Changing a minibinder against an HNH endonuclease

The target is an HNH endonuclease from Staphylococcaceae.

Target sequence: MQIKKRCNKQGCREFVEDVSQAYCEEHKGHTNKQYNQFRETYNKEYVSFYKSTAWRKKRKQALRRDEYICRRCKDEFGLITIATLVDHIQPSKIAWELRLDIDNLQAMCDECHAIKTAEDKIKYNL

Starting binder: DDDDDALAILVKVFYLFVKQIIKRLSKSDDKEYREYYYKQAAKNFEKLLKVILNDDDRDRDYQ

The predicted pose of the binder on its target:
Amino acid sequence: MQIKKRCNKQGCREFVEDVSQAYCEEHKGHTNKQYNQFRETYNKEYVSFYKSTAWRKKRKQALRRDEYICRRCKDEFGLITIATLVDHIQPSKIAWELRLDIDNLQAMCDECHAIKTAEDKIKYNL
Amino acid sequence: DDDDDALAILVKVFYLFVKQIIKRLSKSDDKEYREYYYKQAAKNFEKLLKVILNDDDRDRDYQ
């Protein structure tokens, strides 16, 4: 699934090229209430996913495949570091359809995850 | 069954992790340095047990 920023006016189908803008040119005066409702709904879907049984099962599968060892520490530095989370290689916000694909998941420690998160922000303009 | 697989993984990871710690600590006679790493090893093992037992769902890829 390709993520694009849409105009936040309910019912508007225009996309906004400038991600700093909440609305297209026709709807610049739209109220923050409707924008906040959109953001709340979007955030609920992502939060619900990470609480889901499907995610919990896939997370465990990925951790067991990677033997609870941070994949990046092992592959890049030859270090055994305990993985504390499962990272989406392509972030779920970028590749929603791959959110349960085991090949898009990797076990990771907090430190490597923070580094990858910063790298992803640059790579995907997040 | 899944419990047996989890135990086997725990034993393997514990072995590898301890082996790495022993190797690192054998390079130093500094008692304060060794004590620090023993404490960090204990905290890391506790984290591993929590992850295996699903006590902490802190997978926050959604940020």

Nothing here is measured: every structure and every effect on binding is a computed prediction.

1. The starting binder, our baseline, cannot be placed reliably on the target, so its loop residue Asp59 has no known partner. Which way, if any, does Asp59 to Asn move predicted binding? Result: Neither way. Removing this charge leaves the placement uncertain, and the baseline stays.

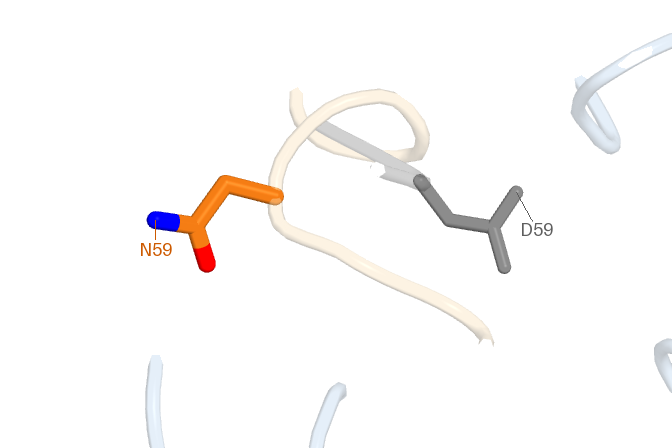
Asp59 to Asn, with no target residue near enough to draw; close-ups show old side chains gray, new ones orange and target residues blue. Only one of the repeated predictions is pictured each time, with dashes for its possible hydrogen bonds; only those that persist from model to model count as bonds in the text.

2. Binder Ala6, in helix 1, also lacks a defined partner. What does Ala6 to Thr do to predicted affinity? Result: Raises it, giving a new baseline. The binder now settles on the target, with Thr6 hydrogen bonding to target Arg64 and resting against Tyr68. Offering both a hydroxyl and a methyl probably suits this spot.

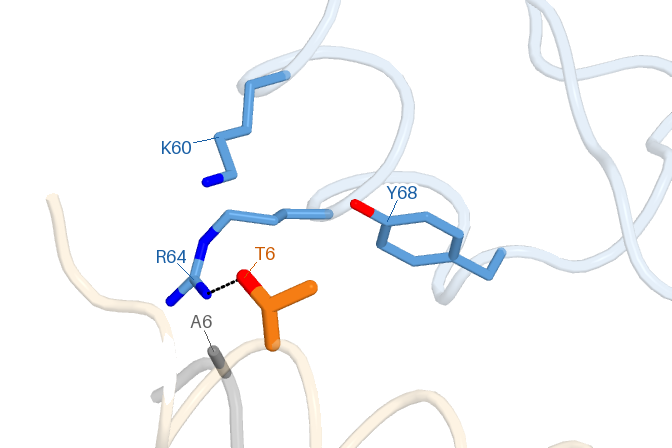
Ala6 to Thr, with target Lys60, Arg64 and Tyr68.

3. In helix 1, Asp2 grazes target Arg64, while Ile9 lies against target Arg64, Glu67 and Tyr68. How do Asp2 to Glu and Ile9 to Met affect the modelled bound state? Result: They stabilise it, and both carry forward. Glu2 only brushes the target, and Met9 keeps Arg64 and Tyr68. Binder Lys12 loses its salt bridge to Glu67, but helix 2 gains packing on target Thr81 and Ile82. Flexible methionine may let the helices seat better, though neither change is tested alone.

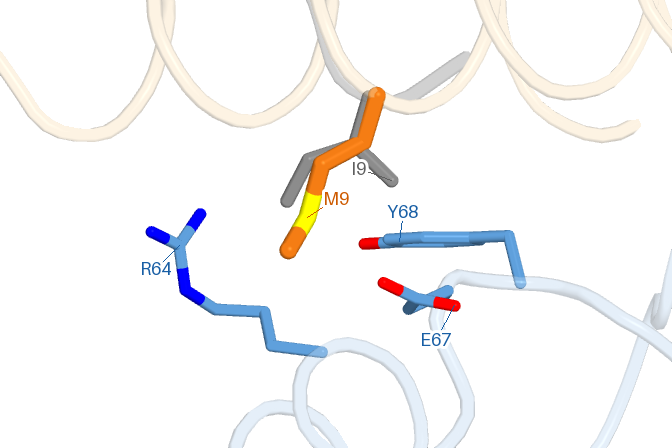
Ile9 to Met, with target Arg64, Glu67 and Tyr68.

4. Along helix 1, Leu10 contacts target Tyr68, Leu16 skims Ile80, and Gln20 hydrogen bonds to the target backbone at Gly78 and Ile80. Are Leu10 to Ala, Leu16 to Val and Gln20 to Met a predicted gain, loss or wash? Result: A large loss, and the mutant is dropped. No dependable placement remains. Smaller hydrophobic side chains and the missing amide could each contribute.

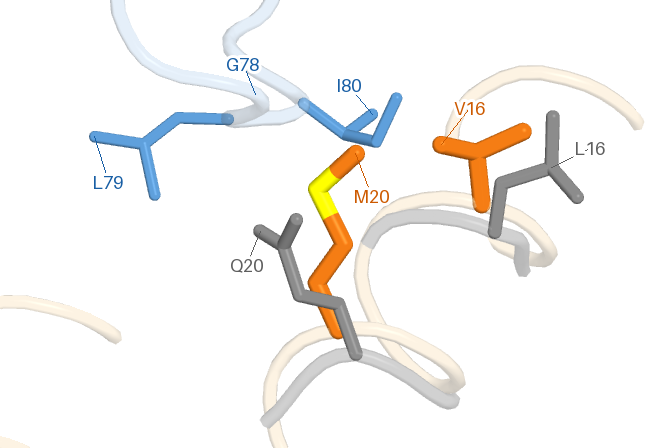
Gln20 to Met and Leu16 to Val, with target Gly78, Leu79 and Ile80.

5. Asn44, in helix 2, touches target Ile82 and hydrogen bonds to its backbone. Does Asn44 to Asp cost any predicted binding? Result: Yes, so the baseline stays. Asp44 hardly reaches Ile82, and binder Thr6 and Leu10 leave target Tyr68, although other contacts form. Aspartate's side chain cannot donate a hydrogen bond, and its charge probably sits poorly beside isoleucine.

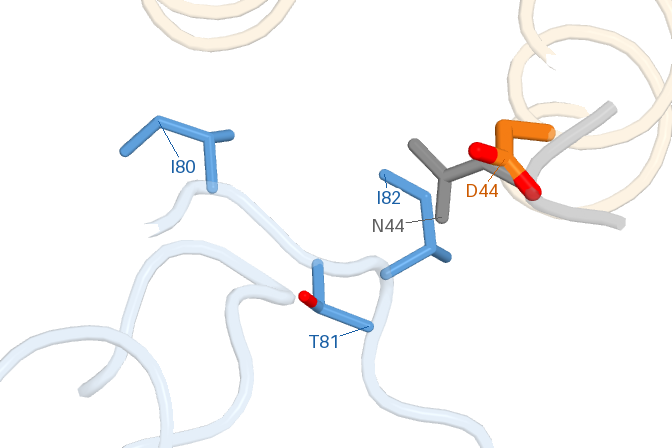
Asn44 to Asp, with target Ile80, Thr81 and Ile82.

6. Binder Leu16 makes only glancing contact with target Ile80. Is Leu16 to Trp expected to gain or lose affinity? Result: To lose a great deal, so it is discarded. The model can no longer position the binder with confidence. The bulky ring may not fit beside Ile80.

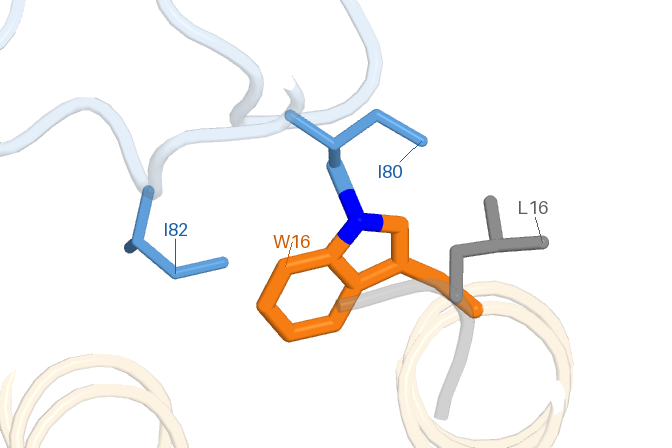
Leu16 to Trp, with target Ile80 and Ile82.

7. Arg58, in the binder's tail loop, brushes target Arg59. In what direction does Arg58 to Glu shift predicted binding? Result: It stays put, as does the baseline. Glu58 finds no lasting partner, which may be why reversing the charge achieves nothing.

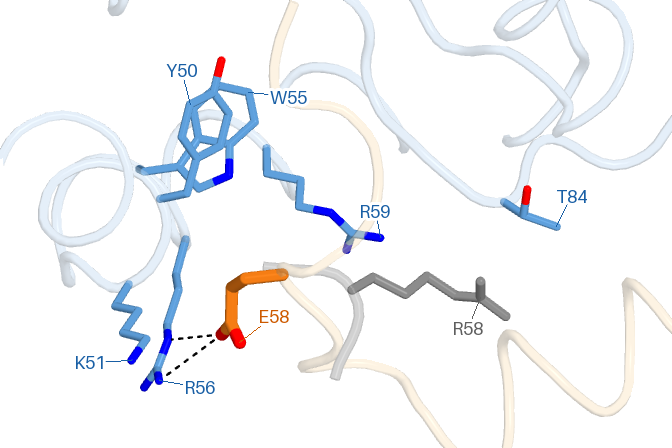
Arg58 to Glu, with target Lys51, Arg56 and Arg59.

8. Gln63, at the binder's tip, hovers near target Tyr46, Tyr50 and the stretch from Pro91 to Lys93. What does Gln63 to Glu do to computed affinity? Result: Raises it, making a new baseline. Glu63 hydrogen bonds to target Tyr50, Ser92 and the backbone of Ser92 and Lys93, while its own backbone bonds to Tyr46. Binder Asp55 also gains a salt bridge to target Lys60. The carboxylate plausibly anchors the tail in this setting.

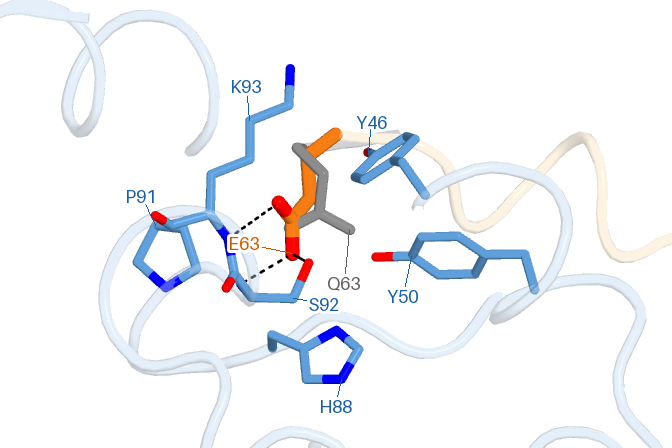
Gln63 to Glu, with target Tyr46, Tyr50, Ser92 and Lys93.

9. Phe17, in helix 1, rests on target Ile80. The tail's Arg60 contacts target Thr84 and Leu85, near the like charge of Arg59. What is the modelled impact of Phe17 to Tyr with Arg60 to Glu? Result: The bound state is destabilised, and neither is kept. Tyr17 retains Ile80, but Glu60 loses the backbone hydrogen bond to Thr84, and binder Asn44 leaves target Ile82. These losses may outweigh any relief of repulsion.

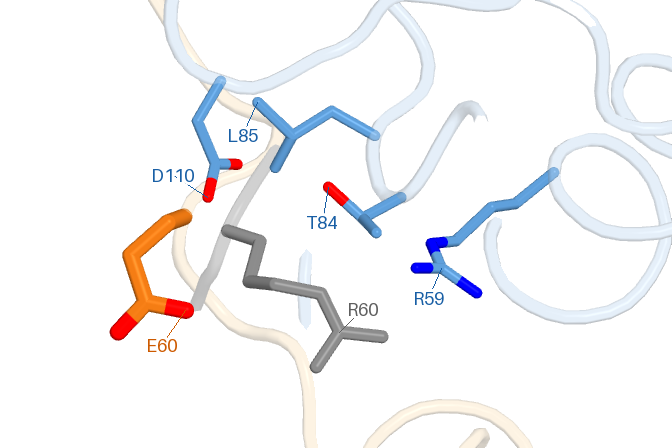
Arg60 to Glu, with target Arg59, Thr84 and Leu85.

10. Lys12, in helix 1, only just reaches target Glu67. Is Lys12 to Arg a gain, loss or wash in the model? Result: A loss, so lysine stays. Arg12 forms a salt bridge with Glu67, and the contacts do not explain the decline.

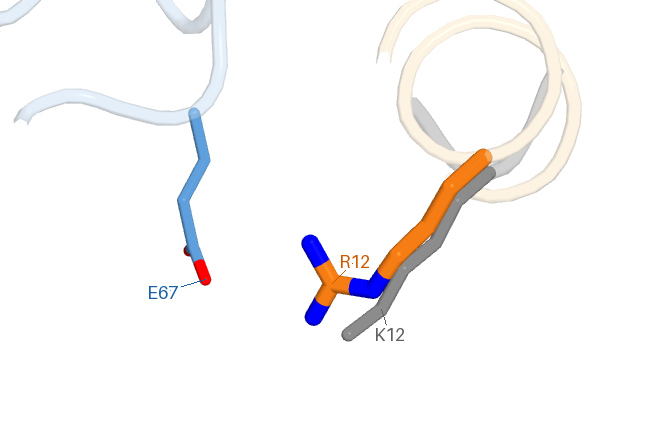
Lys12 to Arg, with target Glu67.

11. Val51, in helix 2, nestles against target Tyr68 and Thr84. Does Val51 to Ile cost anything in predicted binding? Result: Yes, heavily, and valine stays. Ile51 merely grazes those residues, and binder Lys47 loses target Thr81 and Ile82. One extra carbon probably wedges the helix away.

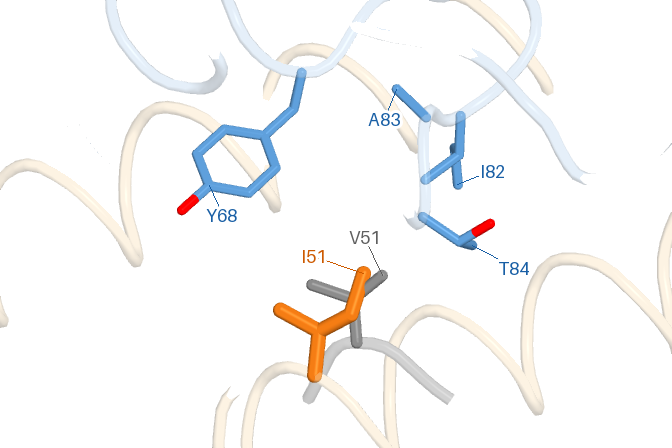
Val51 to Ile, with target Tyr68, Ile82, Ala83 and Thr84.

12. Val13, in helix 1, contacts target Tyr68, Ile69 and Ile82. Lys47, in helix 2, pairs with target Glu111, and Glu63 holds the target around Ser92. Are Val13 to Ala, Lys47 to Arg and Glu63 to Gln expected to gain or lose affinity? Result: To gain, and all three enter the baseline. Ala13 touches only Ile69. Arg47 bridges to both Asp110 and Glu111, and binder Lys43 also reaches Glu111. Gln63 keeps Tyr46 and swaps its other partners for target Asp87. Better pairing with the acidic patch is a plausible cause, but no change is isolated.

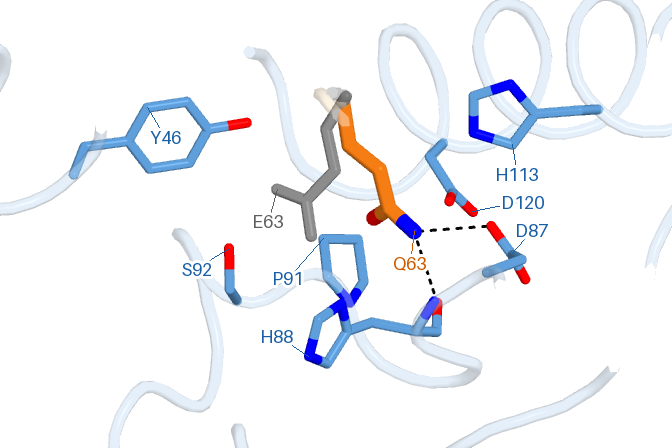
Glu63 to Gln, with target Tyr46, Asp87 and Ser92.

13. Neither Lys12 nor helix 2's Lys50 now has a persistent target partner. Which way do Lys12 to Arg and Lys50 to Phe move predicted binding? Result: Neither way, and the baseline stands. Arg12 again pairs with target Glu67, and Phe50 leans on Thr84. The changes might offset each other, but the contacts cannot tell us.

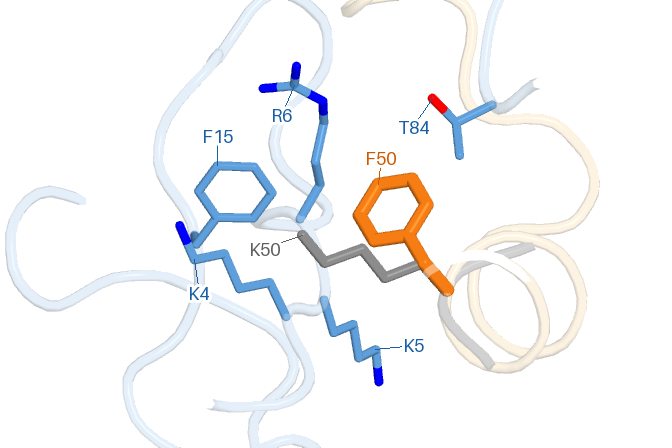
Lys50 to Phe, with target Lys4, Lys5, Arg6, Phe15 and Thr84.

14. Binder Asn44 lies against target Thr81 and Ile82, bonding to the latter's backbone. What does Asn44 to Gln do to predicted affinity? Result: Leaves it about unchanged, so asparagine stays. Gln44 keeps those contacts and adds a bond to the backbone of target Ile80. Either neutral amide seems to serve.

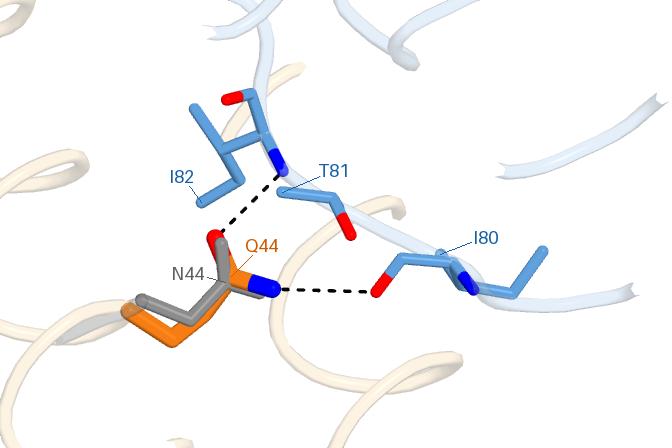
Asn44 to Gln, with target Ile80, Thr81 and Ile82.

15. Leu48, in helix 2, skims target Ile82. How does Leu48 to Met affect the computed bound state? Result: It is essentially unaltered, and leucine stays. Met48 sits more fully against Ile82, but this hydrophobic swap apparently adds little.

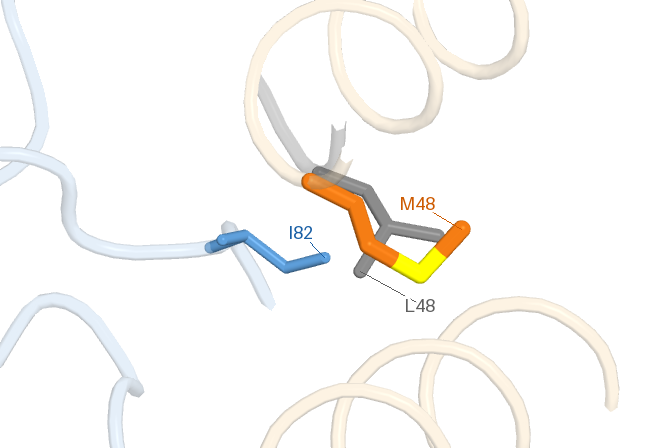
Leu48 to Met, with target Ile82.

16. Binder Leu10 rests against target Tyr68. Is Leu10 to Phe a predicted gain, loss or wash? Result: A large loss, and it is set aside. Phe10 still meets Tyr68, but binder Ala13 and Leu16 lose target Ile69 and Ile80. The larger ring may lift helix 1.

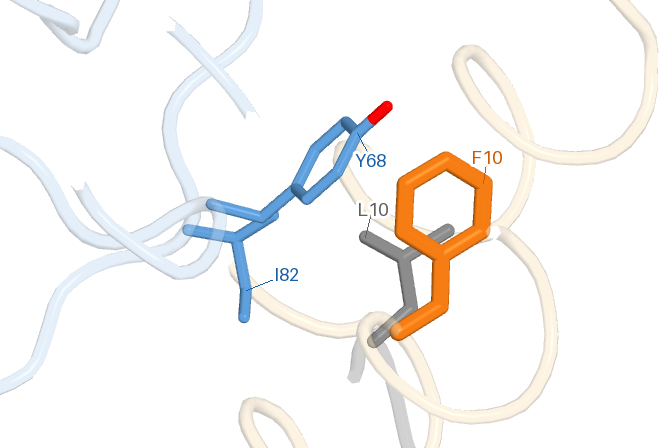
Leu10 to Phe, with target Tyr68 and Ile82.

17. Binder loop residue Asp29 has no stable target contact, Asn44 holds target Thr81 and Ile82, and Arg60 now just brushes Thr84, Leu85 and His113. Do Asp29 to Ser, Asn44 to Gln and Arg60 to Asp cost predicted binding? Result: Yes, and the baseline stands. Ser29 stays clear, and Gln44 bonds as in mutant 14. Asp60 meets target Trp55, Leu85 and the Val86 backbone, but binder Gln20 and Arg24 lose contacts with target Ile80 and Gly78. Gln44 alone is tolerated, so suspicion falls on the other changes or the combination.

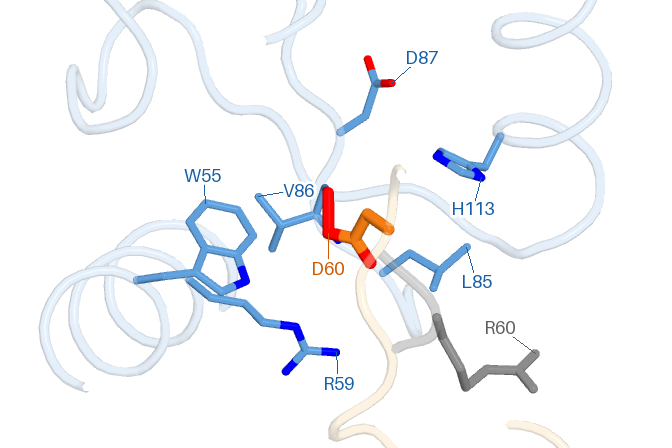
Arg60 to Asp, with target Trp55, Leu85 and Val86.

The best design is mutant 12, predicted to bind far better than the start, with a confidently modelled interface. It carries Asp2 to Glu, Ala6 to Thr, Ile9 to Met, Val13 to Ala and Lys47 to Arg, with Gln63 restored.

Final binder: DEDDDTLAMLVKAFYLFVKQIIKRLSKSDDKEYREYYYKQAAKNFERLLKVILNDDDRDRDYQ

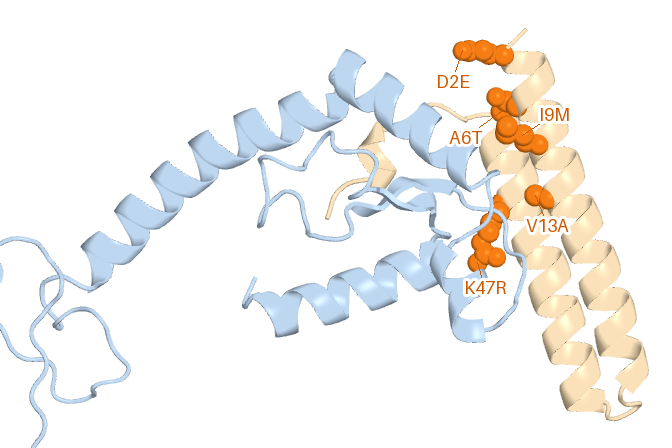
The final complex, with the target pale blue, the binder pale orange and side chains that differ from the start as orange spheres.

The predictions favor closely fitted, mostly hydrophobic side chains against target Tyr68, Ile69, Ile80 and Ile82: binder Thr6, Met9, Leu10, Ala13, Phe14, Leu16, Phe17 and Val51. They favor neutral amides at binder positions 20 and 44, bonding to the target backbone between Gly78 and Ile82. Around that core, binder Lys43 and Arg47 meet the acidic Asp110 and Glu111 patch, while binder Asp5, Asp55, Asp56 and Asp61 pair with target Arg64, Lys60, Arg56 and Arg59 respectively. At position 63, either glutamate or glutamine can hydrogen bond to the target.

The predictions argue against extra bulk at binder positions 10, 16 and 51, against aspartate at 44 and, less certainly, against an acid at 60. They show no benefit from a salt bridge between binder position 12 and target Glu67.